How does a small protein hold on to a surface where greasy side chains lie among charges and exposed backbone? Any polar group it covers gives up water and needs something in return. That is the problem posed by this site on diadenosine tetraphosphate hydrolase from Actinomycetes.

Here is the target: MVIAHLSASFAVLGDTQFLPGYCVALTDRPRVQTLTDLPRADRLRFLSDMEMLGEAVERACSARDPAFRRVNLEILGNTDAILHAHVWPRYDWEPPNLVGMPVWLYPHNRWTDEKWHANSAHQKIKQQITTVLDQLLHENATRL

And here is our starting minibinder, 81 residues long: MHVKDKVVIPIPGVELEYDLKYNEKDGYFYVIINFKDDKGNTLEVKDRFKVKKGKSYNFEYFINLSEALREAIEEYKRRFL

Modelled complex:
């Protein structure tokens, strides 16, 4: 599910939702693998998009679930070498051995099992994130 | 696979919806992108893309969909802005 076209990215709802509200910011530029493949101004636009998506996820997820802890922001690319940022909401109900660890330590079945995949049941959280992100776009336009 | 969804874009008064279908016979995703604005303008853009199976399938899917949306948004801008 695509959420928005931002200044240098597309915001999308992540394909897996074992942490509800997981989003990705994808570069909207062709053939970009790392930030340094972009002109500096576009690097900063992408980072601003990532931060704004992170705030939208934080506001939406904390309003939805009192167990919300924080957002983790990650630009990796070791497996998928296309510039993208992960926006992971983290929760107090996560397993005790995982809640303090990088998300990538979860069992692989969180990415492969269909029961965790984004579907129509995630339309409400997608809409909540979209609403906050739209608000932030208007706020940032007046501050810049 | 069949997806219908709205996308927020940074153009006031403009709604974007897309309709995405996968065709198993030819292996293409077919997307129909529809704009409607507060001035009564409409635009429909059609595109298609194919995604190779492999370790990067999901990211290639999103990249191709995003490129189709970006091109359609630029077409809307050219016609009406």
């Amino acid at each position: 599910m695509v959420i928005a076209h931002l200044s240098a990215s597309f915001a999308v709802l992540g394909d897996t939702q074992f942490l509800p509200g997981y989003c990705v910011a994808l570069t909207d530029r062709p053939r970009v693998q790392t930030l340094t493949d972009l002109p500096r101004a576009d690097r900063l636009r992408f980072l601003s998009d990532m931060e704004m998506l992170g705030e939208a996820v934080e506001r939406a997820c904390s309003a939805r679930d009192p167990a919300f802890r924080r957002v983790n922001l990650e630009i990796l690319g070791n497996t998928d070498a296309i510039l993208h940022a992960h926006v992971w909401p983290r929760y107090d109900w996560e397993p005790p051995n995982l809640v303090g660890m990088p998300v990538w330590l979860y069992p692989h079945n969180r990415w492969t099992d269909e029961k965790w995949h984004a579907n129509s049941a995630h339309q409400k959280i997608k809409q909540q994130i979209t609403t906050v992100l739209d608000q932030l776009l208007h706020e940032n336009a007046t501050r810049l | 696979m069949h997806v219908k969804d709205k996308v927020v874009i940074p153009i006031p008064g403009v709604e974007l919806e897309y309709d995405l279908k996968y065709n198993e016979k030819d292996g293409y995703f077919y997307v129909i992108i529809n704009f409607k604005d507060d001035k009564g303008n409409t635009l429909e853009v059609k595109d298609r893309f194919k995604v190779k199976k492999g370790k990067s399938y999901n990211f290639e899917y999103f990249i191709n969909l995003s490129e189709a949306l970006r091109e359609a948004i630029e077409e809307y801008k050219r016609r009406f802005l």

All structures and outcomes here are predictions, with no experiment behind them.

At the start, the binder's first strand pairs with the target's I3 and H5, while its helix lies across the target's V2, F10, V12, L26 and I82. Each design is made from, and compared with, the best so far, which we call the incumbent.

We begin with F59Q, and the modelled interface deteriorates. The binder's F59 rests against the target's L26, D80 and H84, whereas the glutamine version cannot be placed reliably. A flexible amide probably makes a poor substitute for that broad ring.

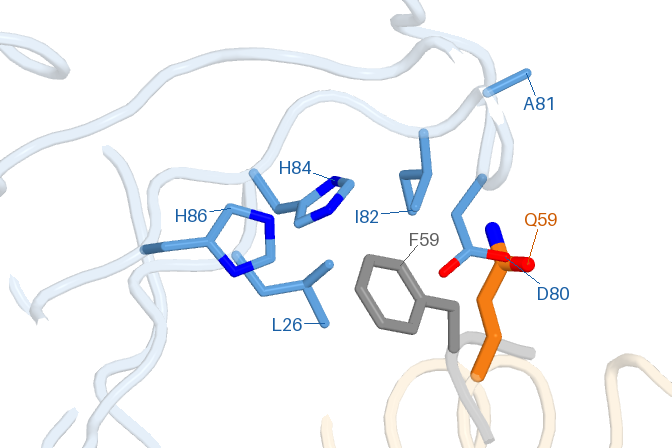
F59Q beside target L26, D80, I82 and H84, with the old side chain gray, the new one orange and target residues blue. Here and below, any dashes link polar atoms that lie close in one sampled model; the discussion ignores those that don't recur across predictions.

L65K scores far below the incumbent. The leucine covers the target's V2, and with lysine no dependable arrangement emerges. The likely cost is putting a charge against a hydrocarbon that cannot compensate for lost water.

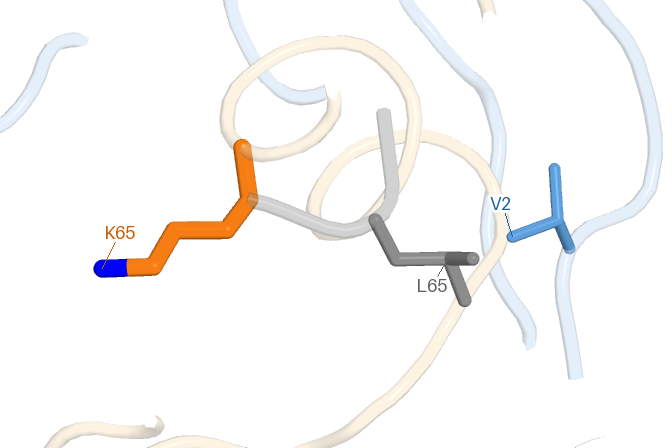
L65K, laid onto the incumbent's pose, beside target V2.

With V7L/I9A, the modelled interface deteriorates sharply. Binder V7 fits against target V2 and A4, while I9 only grazes target H5; the variant's placement is uncertain. Losing a beta-branched residue, well suited to a strand, may matter, but we cannot separate the two changes.

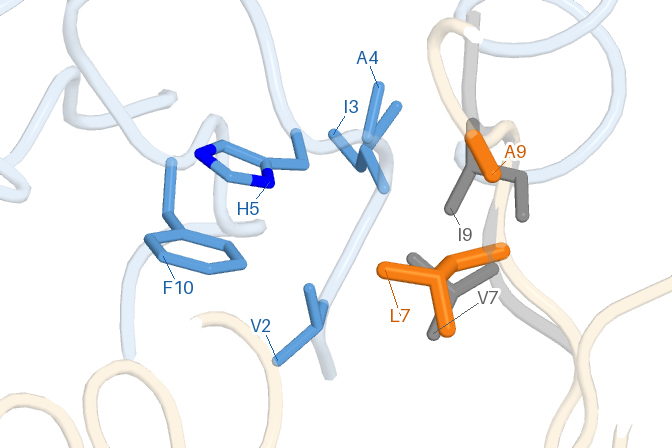
V7L/I9A with target V2, A4 and H5.

R70D is computed to be strongly unfavorable. Arginine lays its long side chain against the target's F10. Aspartate yields no trustworthy complex, perhaps because it lacks that reach and brings negative charge toward the target's D28.

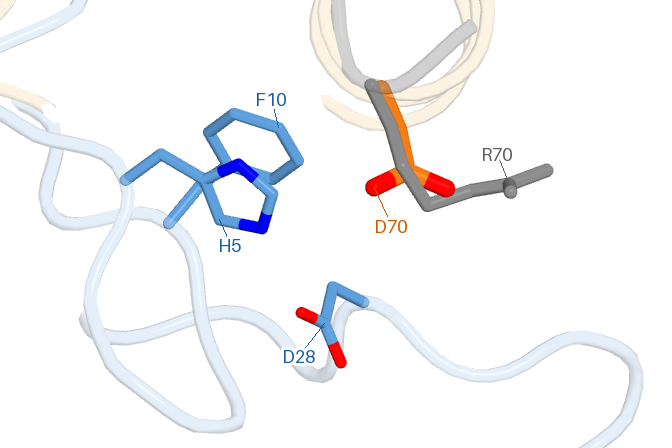
R70D with target H5, F10 and D28.

V8Y/F59E/S66D scores far below the incumbent. Binder V8 makes the backbone hydrogen bonds to target I3 and H5, F59 covers target L26, and S66 meets target F10. Adding bulk to the strand and two acids at nonpolar contacts offers several plausible reasons why the binder no longer settles.

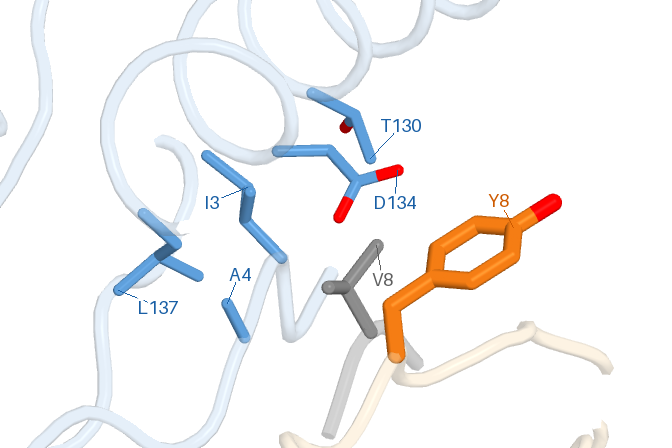
V8Y, superimposed on the incumbent's pose, with target I3, A4 and D134.

D5E/K25D scores about level with the incumbent, so we retain the starting sequence. Glutamate at binder position 5 preserves the hydrogen bond to target Q123 and the salt bridge to K126, and also reaches the target's M1. Position 25 has no lasting target contact in either form.

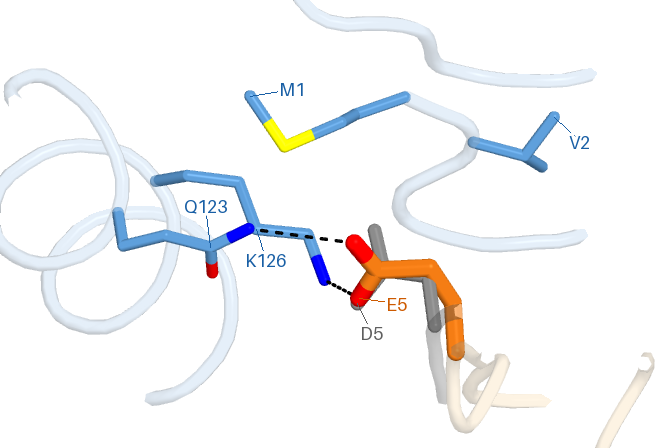
D5E with target M1, Q123 and K126.

With S66V/R70K, the modelled interface improves, and both changes carry forward. Valine keeps serine's contact with target F10 and adds L26. Lysine also stays on F10, while meeting target D28 and hydrogen bonding to its backbone. Nearby, binder F59 gains target I82 and binder F62 loses L26. Better nonpolar coverage, the new hydrogen bond, or both could be responsible.

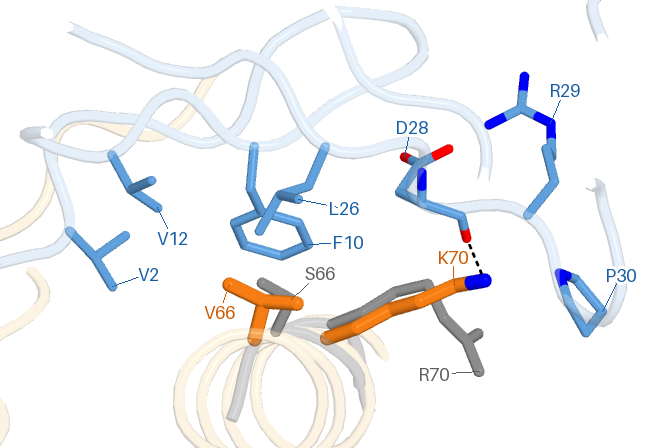
S66V/R70K with target F10, L26 and D28.

D5L/V7L/I63W is computed to be highly unfavorable. It removes the acid paired with target K126 and enlarges the side chains facing target V2, A4 and I82. No clear binding mode results, so lost charge pairing and crowding are both only possibilities.

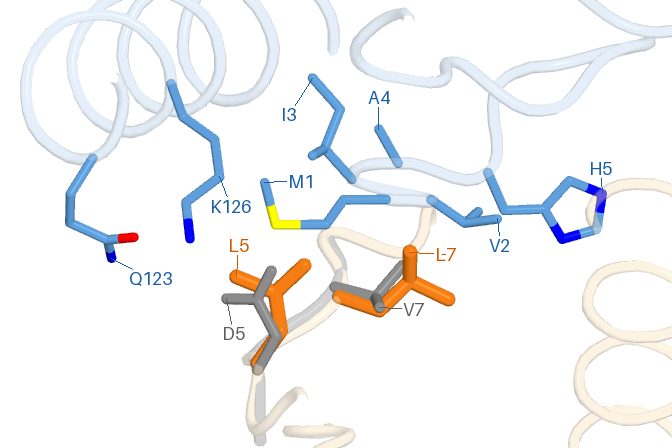
D5L/V7L with target V2, A4 and K126.

I73W scores far below the incumbent. Isoleucine touches both H5 and F10 of the target. Tryptophan keeps only H5, and the binder's P10 loses its own contact with that histidine. The larger side chain apparently fits this space less well.

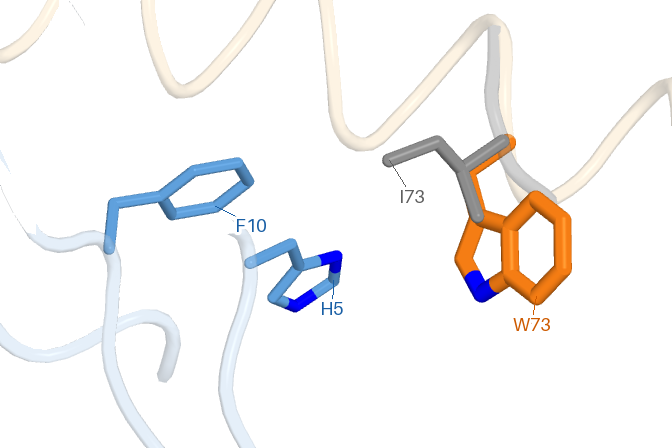
I73W with target H5 and F10.

Under I63H/L69F, the modelled interface deteriorates. Histidine hardly reaches target I82, which isoleucine covered. Phenylalanine retains leucine's contacts with target V2 and F10, but binder V66 comes away from target L26. Either change might loosen the packing along the helix.

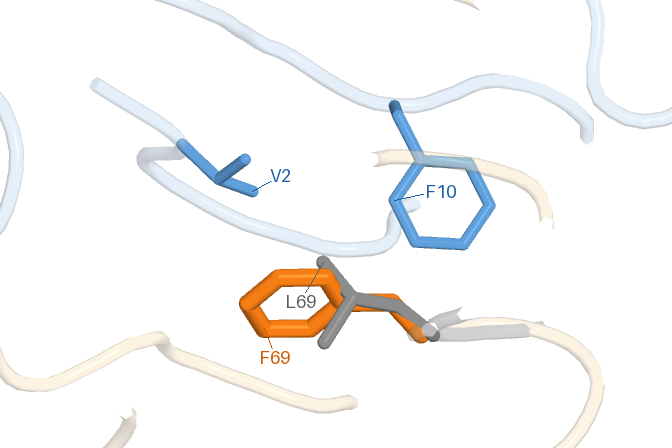
L69F with target V2 and F10.

V7Y/V8T is computed to be very unfavorable. These valines sit against target V2, A4 and D134 where the strands pair, and without them the model finds no convincing fit. Tyrosine may be too large, or threonine too polar, even though its shape resembles valine's.

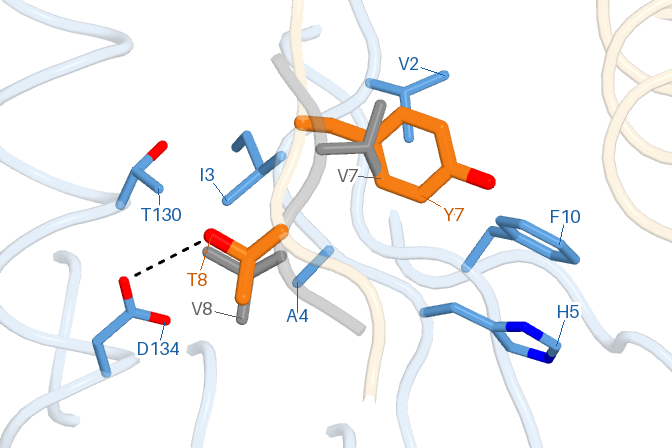
V7Y/V8T with target V2, A4 and D134.

I63V scores above the incumbent and takes its place. Valine keeps the contact with target I82 and, despite being one carbon smaller, adds L26. Because this change comes alone, we can credit it; presumably the trimmed side chain lets the helix seat more comfortably.

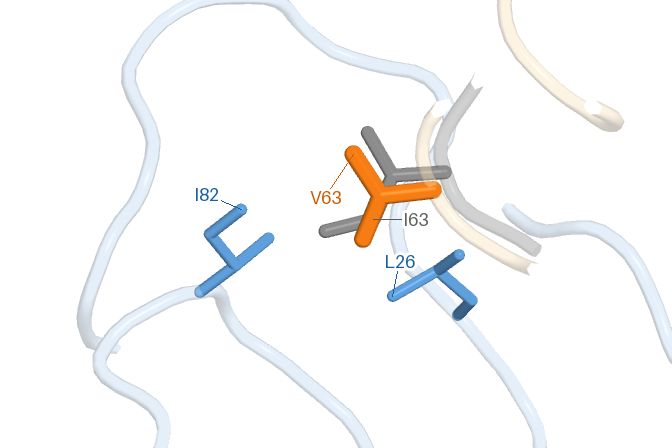
I63V with target L26 and I82.

For K6E/S56N/F59Y, the modelled interface deteriorates greatly. Binder position 6 keeps its backbone hydrogen bond to target K126, but asparagine loses serine's bond to target D80. Tyrosine bonds to the backbone of target I82, yet both it and binder V63 lose target L26. The new polar contact seemingly cannot repay those losses.

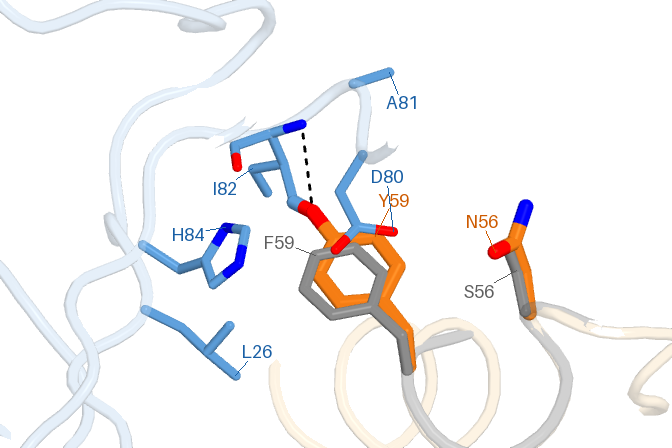
S56N/F59Y with target L26, D80, I82 and H84.

I9L/E67M is computed to be favorable and becomes the incumbent. Position 9 still only brushes target H5. Methionine, however, lies along the target's D28, R29 and P30, where glutamate made no stable contact. Binder K70 gains target H5 and a salt bridge to D28, although binder K6 loses its bond to K126. The contacts point toward methionine, but it is not tested alone.

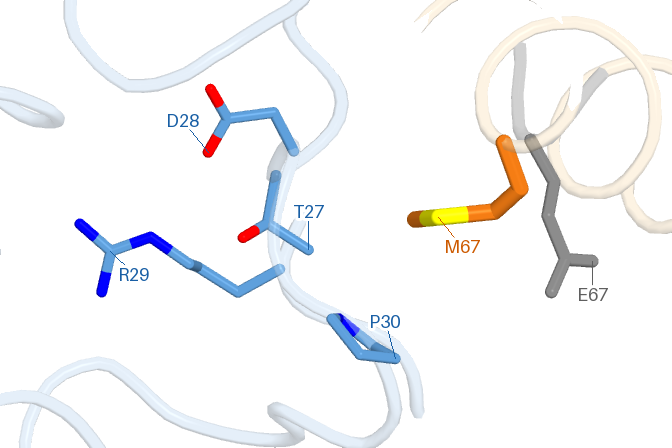
E67M with target D28, R29 and P30.

F62L/K70P/I73Y scores far below the incumbent. The original residues cover target M1, V12, H5 and F10 and pair with D28; the variant has no well-defined placement. Proline is a natural suspect, since it removes the charge and disrupts helical hydrogen bonding, though the other changes may contribute.

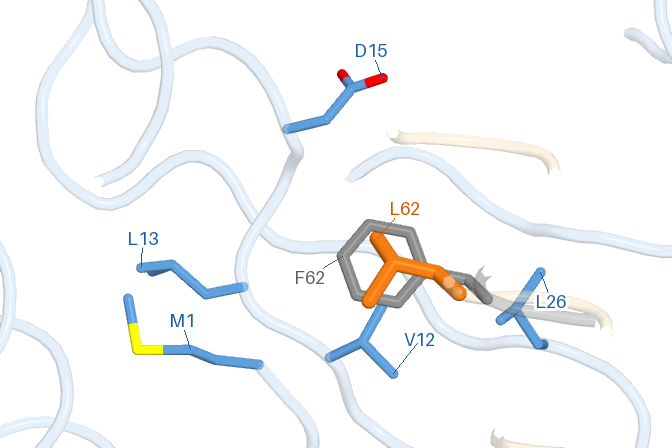
F62L with target M1, V12 and D15.

D5S/I73E is computed to be unfavorable. Serine trades the salt bridge with target K126 for hydrogen bonds to it and to the V2 backbone. Glutamate trades packing against target H5 and F10 for a hydrogen bond to H5. Binder K6 regains its backbone bond, but binder S56 and N58 lose their hydrogen bonds and K70 leaves H5. The new bonds appear insufficient to make up the difference.

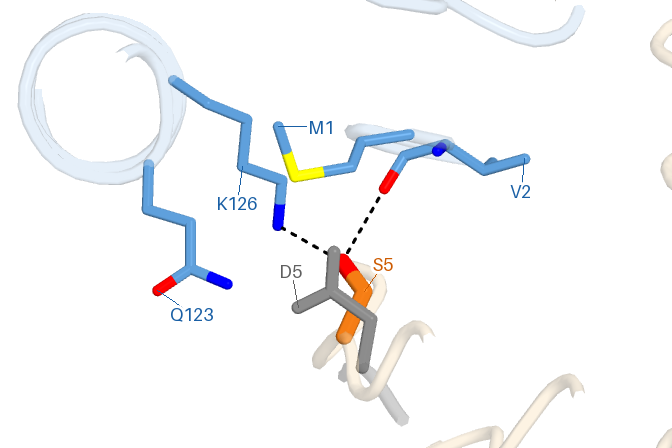
D5S with target V2 and K126.

With E60M, the modelled interface improves, and we keep the change. Glutamate has no persistent partner on the target, whereas methionine reaches I82. A flexible, nonpolar side chain probably helps by extending the coverage that binder F59 and V63 already give that residue.

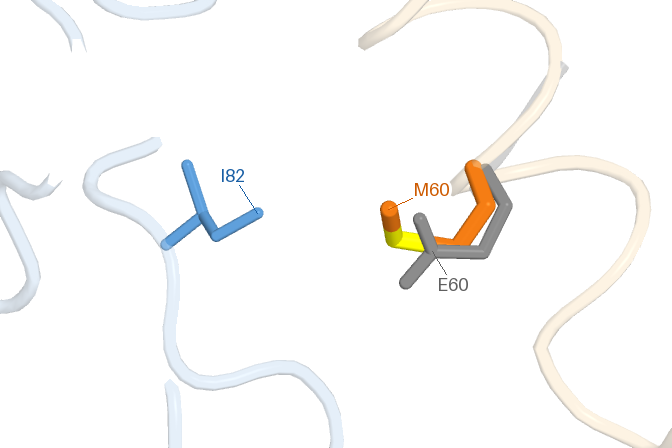
E60M with target I82.

Y18L/F59G scores far below the incumbent. Leucine touches target V2 but cannot make tyrosine's hydrogen bond to its backbone. Glycine gives up the ring's contacts with target L26, D80, I82 and H84, and binder M60 and V63 lose I82 and L26 respectively. New contacts from binder D5 and F62 apparently do not offset the emptied patch and missing bond.

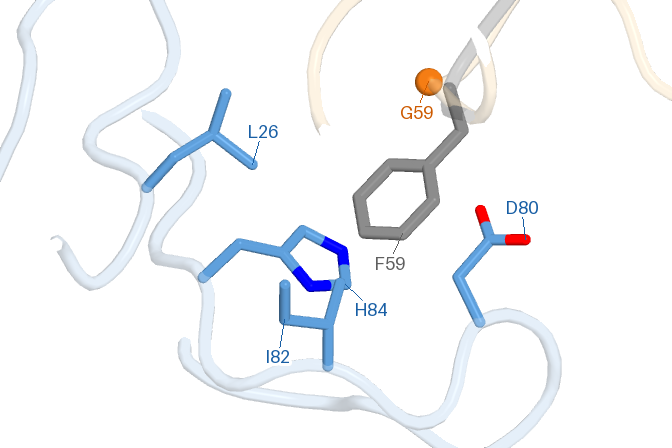
F59G with target L26, D80, I82 and H84.

Y61I/F62K/A68V scores above the incumbent, and all three changes stay. Lysine gives up phenylalanine's contact with target M1, keeps V12 and forms a salt bridge with D15, which binder N58 releases. Binder M67 picks up contact with target R29 and P30. Positions 61 and 68 make no regular target contact before or after, so the salt bridge is an attractive explanation, though not an isolated one.

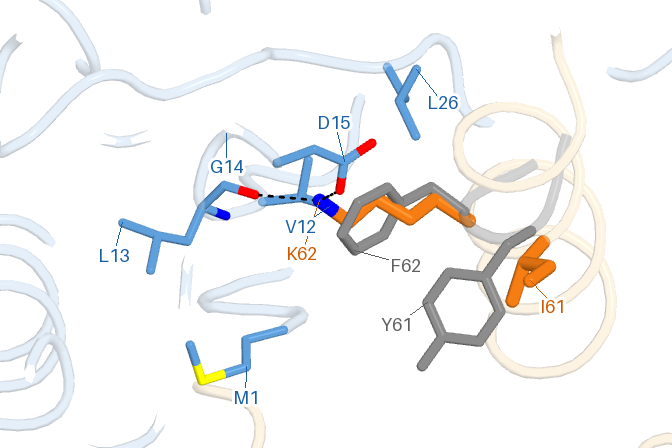
Y61I/F62K with target M1, V12 and D15.

That design is the best of the series. It carries I9L/E60M/Y61I/F62K/I63V/S66V/E67M/A68V/R70K, scores far above the start, and has a confidently predicted interface.

Its sequence is: MHVKDKVVLPIPGVELEYDLKYNEKDGYFYVIINFKDDKGNTLEVKDRFKVKKGKSYNFMIKVNLVMVLKEAIEEYKRRFL

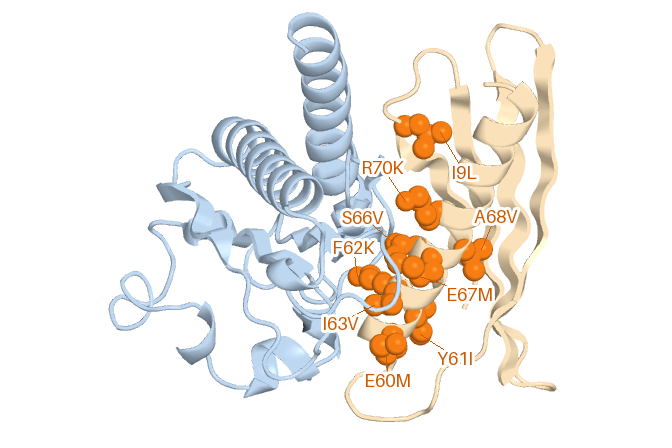
The whole final complex, with the target pale blue, the binder pale orange and side chains that differ from the start as orange spheres.

So what does this target want? The predictions favor a binder strand paired with the target's I3 and H5, with valines at binder positions 7 and 8. An acid at position 5 pairs with target K126, and either length appears acceptable. The best design also retains hydrogen bonds from Y18 to the target's V2 backbone and from S56 to target D80, although neither is tested alone.

Along the binder's helix, they favor a closely fitted nonpolar face: F59, M60 and a compact V63 over the target's L26 and I82 patch, then L65, V66, L69 and I73 over its V2, F10 and H5. Binder M67 extends that face to the target's D28 to P30 loop. Lysines suit binder positions 62 and 70, where the hydrocarbon stem can lie on target V12 or F10 while the charged tip meets D15 or D28.

The predictions disfavor glutamine in place of the ring at binder position 59, lysine at 65, aspartate at 70 and tryptophan at 73. Designs with bulkier residues at 7 or 8, or proline at 70, also fare badly, though always in combination with other changes. Overall, the models prefer nonpolar side chains sized to the space available, with charges placed where an opposite charge is within reach.